A nanobody against a bacterial nuclear transport factor 2 family protein

The starting design was a 115-residue nanobody, modelled with its CDR3 loop and part of its framework against a bacterial protein of the nuclear transport factor 2 family. Every structure here, and every gain, loss or tie, was estimated by computation rather than measured.

Target sequence: MSDPRFNEVAAVLQEYFDGLCHSDTQRLRRVLHPQAVYACATAEPAVILRMEEYFPIVDQRPSPASRGETVQERILSIEFAGPVTALAKVECAILPRHFTDLLTLIRVDGRWQIIAKVFHYELAP

Starting nanobody: EVQLVESGGGLVQTGDSLRLSCAASGSTLTGGIFAWFRQAPGKQRELVARVLASGSTKYADFAKVRFTISRDTAKQTVYLQMSSLRPEDTAVYYCAVRYDFDSYWGQGTQVTVSS

Backbone model:
């Protein structure tokens, strides 16, 4: 591994997973850009939120960790478009739902942050 | 258990106005996204309007001049004010809310617009 950008983005994604697993918006605020878009069209009505609308929902949710859920997170791919733009595809779970997240990241002022969180979910078999 | 109850439908004439109401009960839905959908006979259900917790709204093209969605957070109630009604607006109107990953739907209220 010789590309420091890959390790930097992977670290951001791990913090993102930890934030979701613990329903911890302090962690999520460190990796989600304040102007990031949250979007899901898996069910109607479709949801498109700004962070100030999304974080209260996370705060009200019982965390996967508090329910004793097994961690089910994977980084499927990280692709770069030049030095400051990345696209990550990841999987995670908040049971009974399994998520595939398409995360767009930008690097500004030395920090990689998620600028778009767009996802699909399925119910566990 | 979240329950949505629509009211305010009925038979009206072309050019009339009608106000639909949707009362939510059973849980706190402060962060929820409320929407009105409609379904005419033989057609797919379609979005009429939605309102976010922030108050931000979106309308289908057919609705954006003639219809207004609003919400009263204290009453957990969402309204659809419909004006200049046309026979093409005849449909069952459904209220829906999306909160976190769950969607809840009302039973629908019939709106019939006669010539």
């Amino acid at each position: 591994m010789s590309d420091p950008r890959f390790n930097e983005v992977a670290a951001v994604l791990q913090e993102y997973f930890d934030g979701l697993c613990h329903s911890d918006t302090q962690r999520l605020r460190r990796v989600l850009h304040p102007q990031a878009v949250y979007a899901c069209a898996t069910a109607e009505p479709a949801v498109i939120l700004r962070m100030e609308e999304y974080f209260p929902i996370v705060d009200q949710r019982p965390s996967p960790a508090s329910r004793g859920e097994t961690v089910q997170e994977r980084i499927l791919s990280i692709e770069f478009a030049g030095p400051v733009t990345a696209l990550a595809k990841v999987e995670c779970a908040i049971l009974p739902r399994h998520f595939t997240d398409l995360l767009t990241l930008i690097r500004v002022d030395g920090r990689w942050q998620i600028i778009a969180k767009v996802f699909h979910y399925e119910l566990a078999p | 258990e979240v329950q949505l109850v629509e009211s305010g439908g009925g038979l009206v004439q072309t050019g009339d106005s009608l106000r639909l109401s949707c009362a939510a009960s059973g849980s706190t839905l402060t962060g929820g996204i409320f929407a009105w959908f409609r379904q005419a006979p033989g057609k797919q259900r379609e979005l009429v309007a939605r309102v976010l917790a922030s108050g931000s709204t979106k309308y289908a093209d057919f609705a954006k001049v003639r219809f207004t969605i609003s919400r009263d957070t204290a009453k957990q109630t969402v309204y659809l004010q419909m004006s200049s009604l046309r026979p093409e607006d005849t449909a069952v109107y459904y209220c829906a809310v999306r909160y976190d990953f769950d969607s809840y739907w009302g039973q629908g209220t019939q709106v019939t617009v006669s010539s």

Residues are numbered sequentially along each chain, without an antibody numbering scheme. The nanobody's CDR3 reached from the target's Ala43 to Pro45 loop across to a helix and a group of strand residues. Framework residues Phe37 and Trp105 rested against that loop, CDR1 met the target's Val47 and Leu49, and Ser54 of CDR2 hydrogen-bonded to the target's Glu53. Each round mutated the running best, initially this design.

Round 1 made R98P in CDR3. The binder's Arg98 had hydrogen-bonded to the backbone of the target's Ala43 and Pro45 and lain against both residues and Val47. The variant came out behind in the prediction and could not be placed confidently. Proline donates no hydrogen bonds and restricts the backbone, either of which may have unsettled the loop.

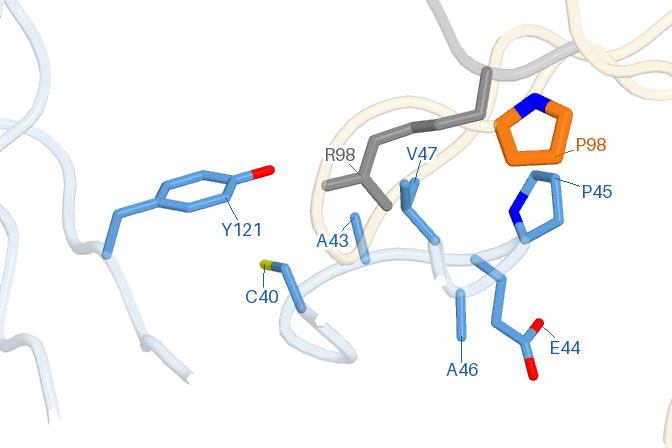
R98P, laid onto the earlier design's pose, is shown by target residues Ala43 to Val47, with the old side chain gray, the new one orange and the target blue. Dashes in these pictures mark polar contacts in a single prediction; the description keeps to bonds found in a majority of the models.

Round 2 combined L52V in CDR2 with V97A in CDR3. The binder's Leu52 had only grazed the target's Ile48 and Glu53, and its Val97 had grazed Pro45. The pair scored level with the running best and was not kept. Val52 still brushed Glu53 and Ala97 brushed Pro45, so trimming these marginal contacts probably cost little.

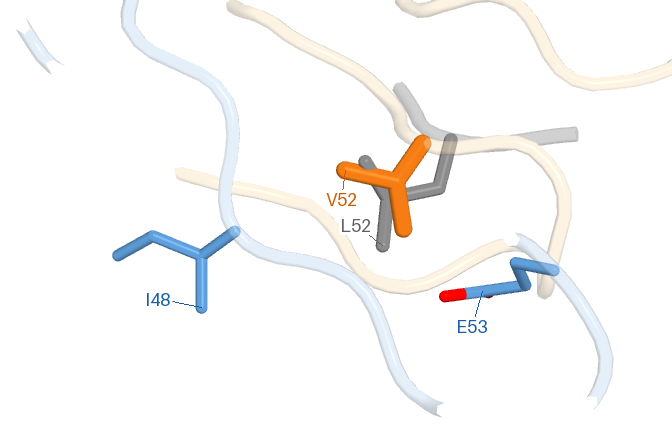
L52V is shown with the target's Ile48 and Glu53.

In round 3, R98W replaced the arginine that bonded to the backbone of the target's loop. The predicted effect was negative, and no reliable pose emerged. A broad, rigid indole may fit poorly here and struggle to aim its NH at the backbone carbonyls.

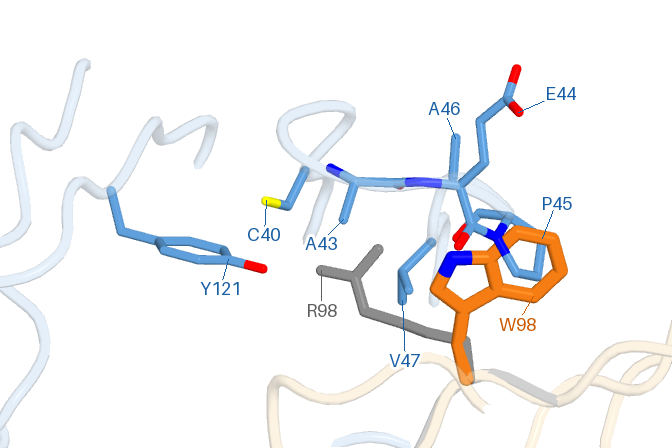
R98W, laid onto the earlier design's pose, is shown by the target's Ala43, Pro45, Val47 and Tyr121.

Round 4 tested F101A in CDR3. The binder's Phe101 had nestled among the target's Arg61, Ile94, Arg97, Phe99, Phe119 and Tyr121, with a backbone hydrogen bond to Tyr121. The mutant scored below the running best, and its placement was uncertain. A methyl group presumably left this largely hydrophobic pocket unfilled.

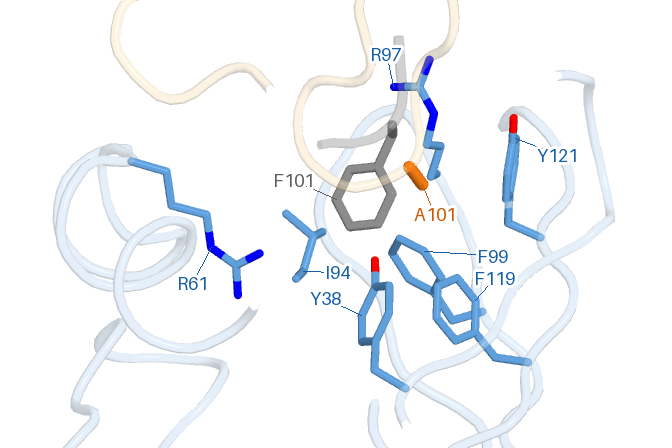
F101A is shown with the target's Ile94, Arg97, Phe99, Phe119 and Tyr121.

Round 5 changed the neighboring residue with D100S. The binder's Asp100 had formed a salt bridge with the target's Arg61 while touching Ile57. This design fell behind in the prediction, with no dependable binding geometry. Serine is short and neutral, so the loss of the charge pair is a likely cause.

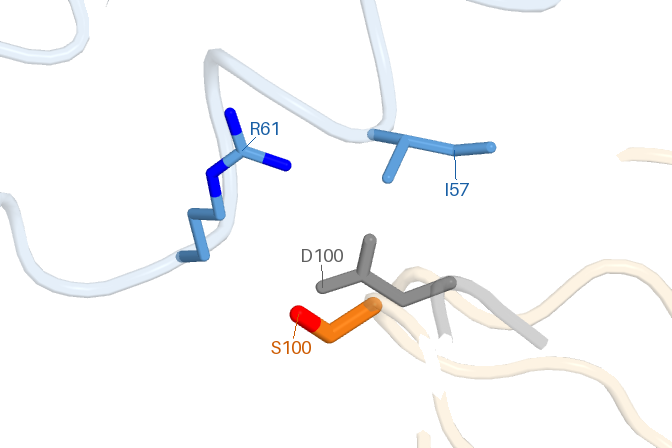
D100S is shown with the target's Ile57 and Arg61.

Round 6 paired G31W in CDR1 with L52T in CDR2. The binder's Gly31 had hardly reached the target's Ile57, and Leu52 had skimmed Ile48 and Glu53. The pair came out ahead in the prediction and became the running best. Trp31 lay across Glu53, Pro56 and Ile57 on the target's helix, Thr52 touched and hydrogen-bonded to Glu53, and the binder's Ala96 gained contact with Pro45. A ring covering nonpolar surface and a hydroxyl meeting a carboxylate were both plausible gains, but neither was tested alone.

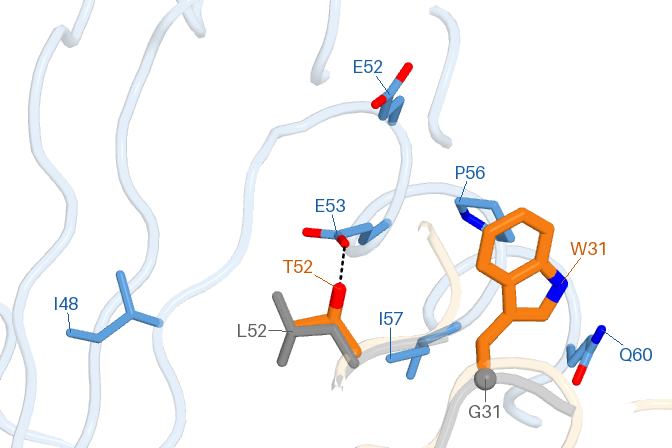
G31W and L52T are shown with the target's Ile48, Glu53, Pro56 and Ile57.

Round 7 made D100E, lengthening the acid that touched the target's Ile57 and paired with Arg61. It scored below the new running best and yielded no trustworthy pose. Because the charge was preserved, the result suggested that reach mattered too: an extra methylene could displace the carboxylate.

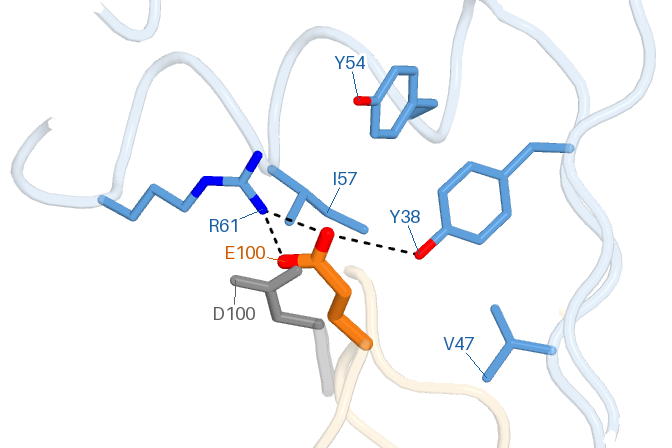
D100E is shown with the target's Tyr38, Ile57 and Arg61.

In round 8, D100N exchanged the same salt-bridging aspartate for its amide. The predicted effect was strongly negative, and the pose was unresolved. Asparagine has nearly the same shape without the charge. Together with serine and glutamate, it pointed to a need for both a negative charge and a short side chain.

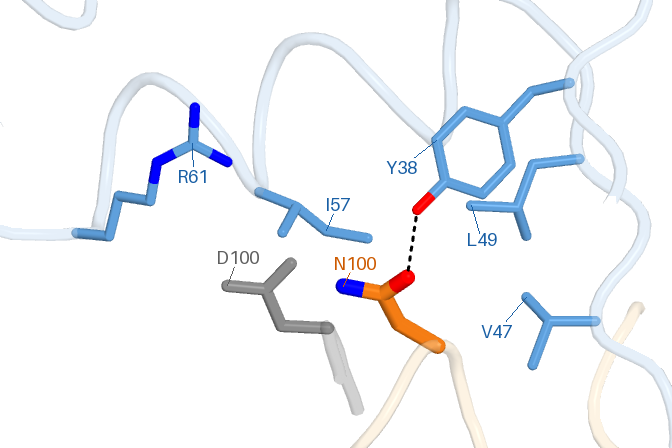
D100N is shown with the target's Tyr38, Ile57 and Arg61.

Round 9 introduced I33W in CDR1, where the binder's Ile33 had leaned on the target's Val47 and Leu49. The variant landed far behind in the prediction, without a credible placement. Isoleucine already reached this strand, so tryptophan probably had too little room.

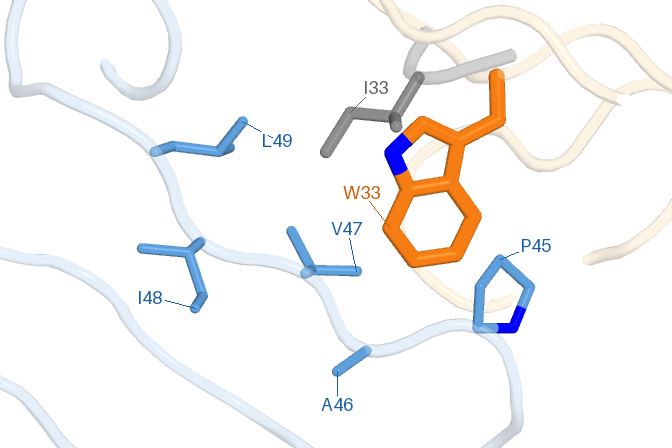
I33W is shown with the target's Val47, Ile48 and Leu49.

Round 10 tried D102S in CDR3. The binder's Asp102 had made a salt bridge with the target's Arg97. The mutant scored far below the running best and could not be positioned with confidence. A hydroxyl cannot balance arginine's charge, and the lost pairing may have helped seat the adjacent Phe101 of the binder.

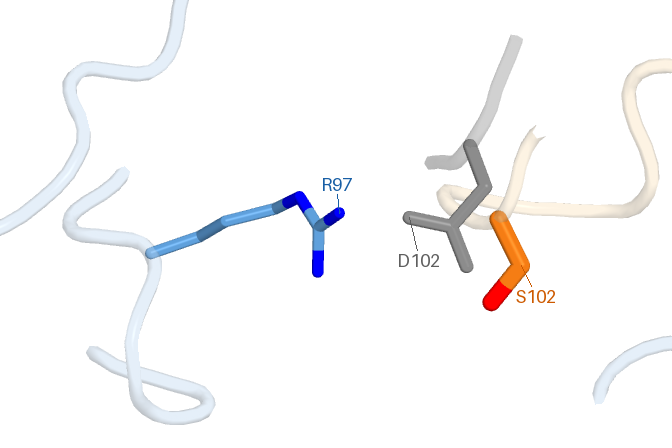
D102S is shown with the target's Arg97.

Round 11 made Y99R in CDR3, replacing a tyrosine that hydrogen-bonded to the target's Gln60. The predicted effect was large and negative, leaving the pose in doubt. Arginine lacks an aromatic ring to lay against the helix, and its positive charge may have been unwelcome near the target's Arg61.

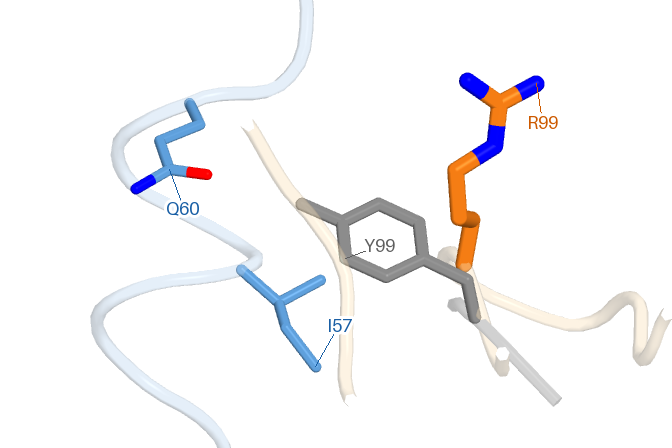
Y99R is shown with the target's Ile57 and Gln60.

In round 12, A35S added a hydroxyl to the CDR1 alanine that sat against the target's Pro45. The design came out far behind in the prediction, and no convincing pose was found. Burying a polar group against a proline ring could be costly, though that contact alone hardly explains so large a drop.

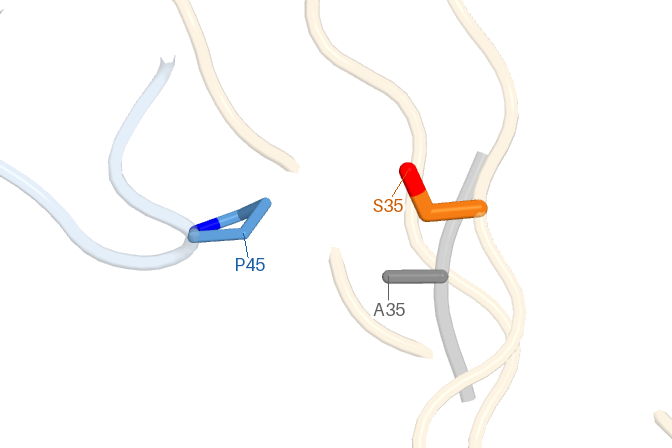
A35S is shown with the target's Pro45.

Round 13 tested F101M. The binder's Phe101 still lay among the target's Arg61, Ile94, Arg97, Phe99 and Phe119, its backbone bonded to Tyr121. Methionine scored far below the running best, with an unreliable pose. It is hydrophobic but flexible, so this result and the alanine one suggested a pocket suited to a flat aromatic ring.

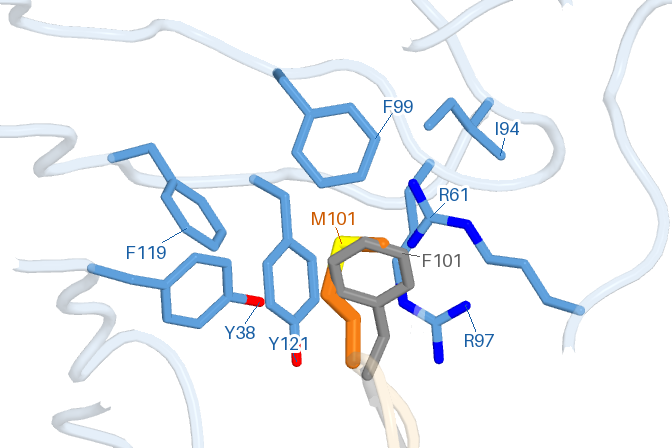
F101M is shown with the target's Ile94, Arg97, Phe99, Phe119 and Tyr121.

Round 14 made I33T, changing the isoleucine that met the target's Val47 and Leu49. The variant came out far ahead in the prediction and became the running best. Thr33 kept contact with Val47 but drew back from Leu49, and the binder's Ser54 gained a backbone hydrogen bond to the target's Glu53. A smaller residue may have let the neighboring CDR2 settle more favorably, which would also fit the tryptophan result.

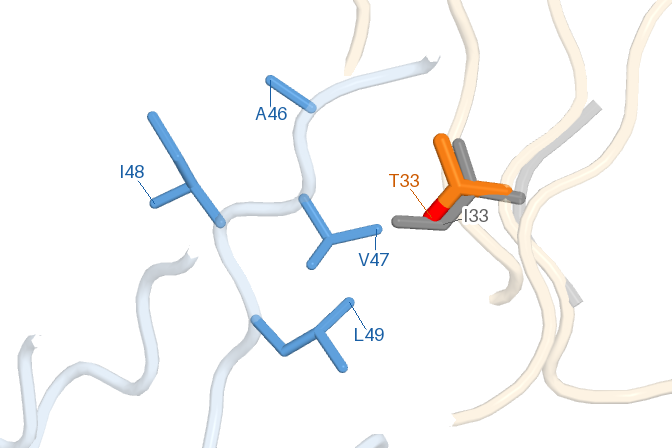
I33T is shown with the target's Val47, Ile48 and Leu49.

In round 15, Y99G removed the binder's tyrosine side chain, which now rested on the target's Ile57 as well as bonding to Gln60. The predicted effect was sharply negative, and the complex had no well-defined pose. Glycine offers no side-chain contact and probably made CDR3 more flexible too.

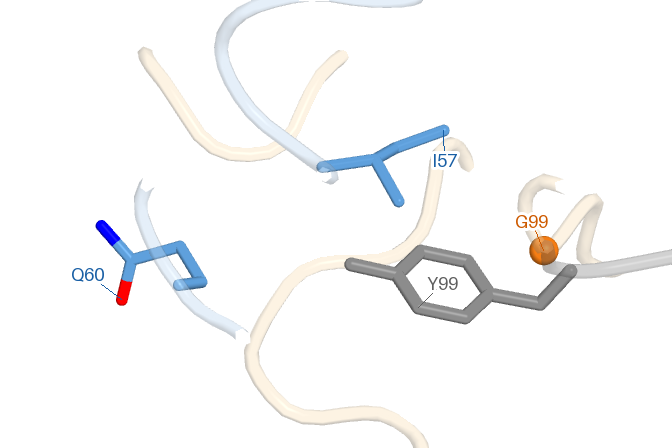
Y99G is shown with the target's Ile57 and Gln60.

Round 16 combined T52E and Y99F. The binder's Thr52 had hydrogen-bonded to the target's Glu53, while Tyr99 had touched Ile57 and bonded to Gln60. The pair scored below the running best. The binder's Glu52 only skimmed Ile48, Leu49 and Glu53, its new Phe99 lay against Ile57 and Gln60, and its Ala96 lost contact with Pro45. Both mutations removed a hydrogen bond, and T52E also put like charges close together.

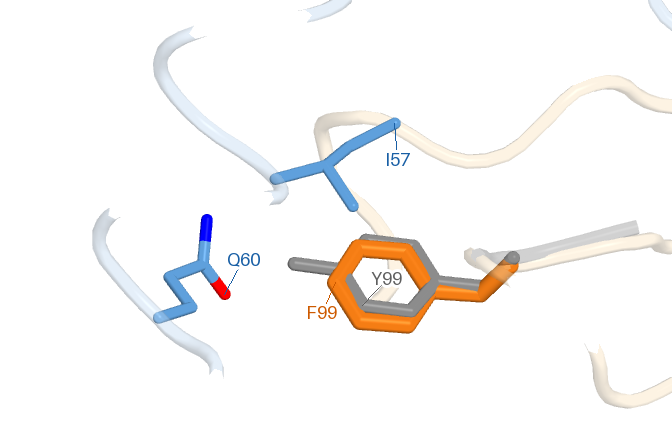
Y99F is shown with the target's Ile57 and Gln60.

Round 17 made Y99F alone, removing the hydroxyl from the tyrosine that met the target's Ile57 and Gln60. The predicted effect was neutral, and Tyr99 was retained. The phenyl ring contacted both residues, and the binder's Thr28 gained a backbone hydrogen bond to Gln60. The ring therefore seemed more important than the hydroxyl. This also implicated T52E in the previous round's loss, plausibly through repulsion from the target's Glu53.

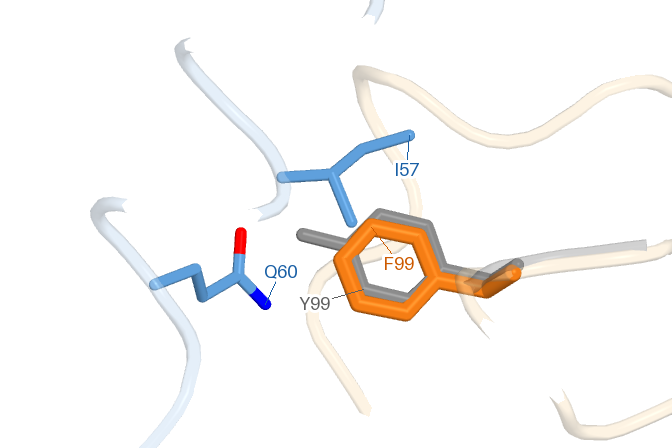
Y99F is shown beside Ile57 and Gln60 of the target.

Round 18 tried R98N. The binder's Arg98 had contacted the target's Ala43, Pro45 and Val47, hydrogen-bonding to the backbone of Ala43 and Pro45 and now also to Tyr121. The mutant scored above the running best and replaced it. Asn98 kept the Pro45 backbone bond and the contacts with Pro45 and Val47. Elsewhere the binder's Thr52 came against Leu49, while Thr33 eased away from Val47, Ala96 from Pro45 and Phe101 from Ile94. These shifts do not readily explain a gain. Perhaps a compact amide supplied the useful hydrogen bond without arginine's flexibility, tryptophan's bulk or proline's constraint.

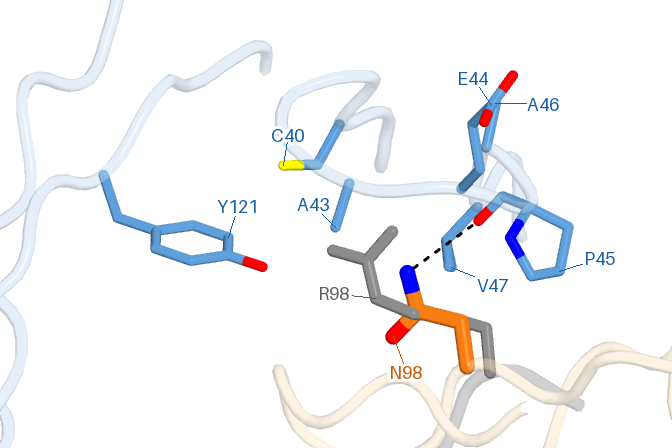
R98N is shown with the target's Ala43, Pro45, Val47 and Tyr121.

Round 19 joined T33P with T52E. The binder's Thr33 had been in faint contact with the target's Pro45, Ala46, Val47 and Leu49, while Thr52 had touched Leu49 and bonded to Glu53. The pair came out far behind in the prediction. Pro33 pressed against Pro45 and Val47, and the binder's Arg50 and Asn98 gained hydrogen bonds to the backbone of Ala46 and Ala43, respectively. However, the binder's Glu52 merely grazed Ile48, and Trp31 lost Glu53 and Pro56. Charge repulsion may have pushed the binder off the helix, although proline's share could not be separated.

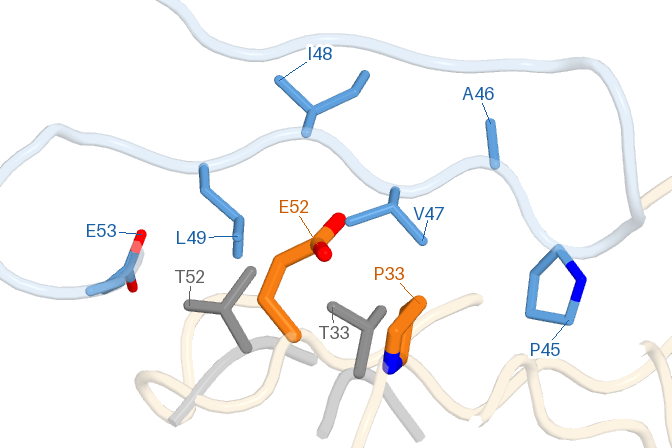
T33P and T52E are shown with the target's Pro45, Val47, Ile48, Leu49 and Glu53.

The best design overall was that of round 18, carrying G31W, I33T, L52T and R98N. It scored far above the start, and its interface was predicted with confidence.

Final nanobody: EVQLVESGGGLVQTGDSLRLSCAASGSTLTWGTFAWFRQAPGKQRELVARVTASGSTKYADFAKVRFTISRDTAKQTVYLQMSSLRPEDTAVYYCAVNYDFDSYWGQGTQVTVSS

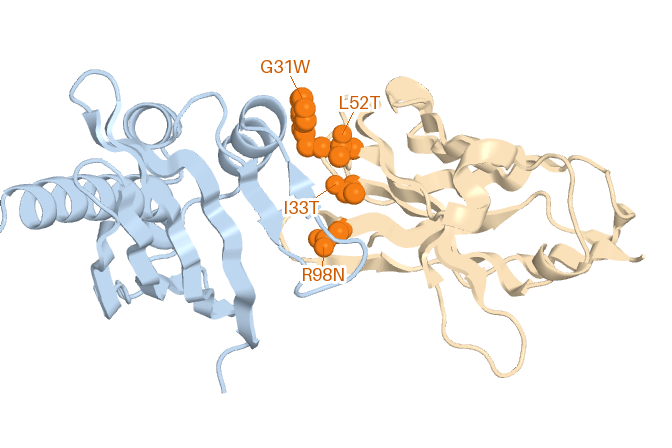
The whole final complex is shown with the target pale blue, the binder pale orange and the side chains that differ from the start as orange spheres.

Against this target, the predictions favored a CDR3 with phenylalanine at 101, in the pocket formed by the target's Arg97, Phe99, Phe119 and Tyr121, flanked by aspartates at 100 and 102 that paired with Arg61 and Arg97. They favored an aromatic ring at binder position 99 against the target's Ile57 and Gln60, and a compact hydrogen-bond donor, asparagine, at 98 facing the Pro45 backbone. Outside CDR3 they favored alanine at 35, the modestly sized threonine at 33, and the combination of Trp31 over the helix with Thr52 bonding to the target's Glu53. The binder's Phe37, Arg45, Ser103 and Trp105 met the target's Glu44, and Ser54 bonded to Glu53, but none was varied. The changes to avoid, by these predictions, were neutralizing either aspartate, lengthening Asp100, removing the ring at 99 or 101, putting tryptophan at 33 or 98, proline at 98 or serine at 35, and bringing an acid at 52 up against the target's Glu53.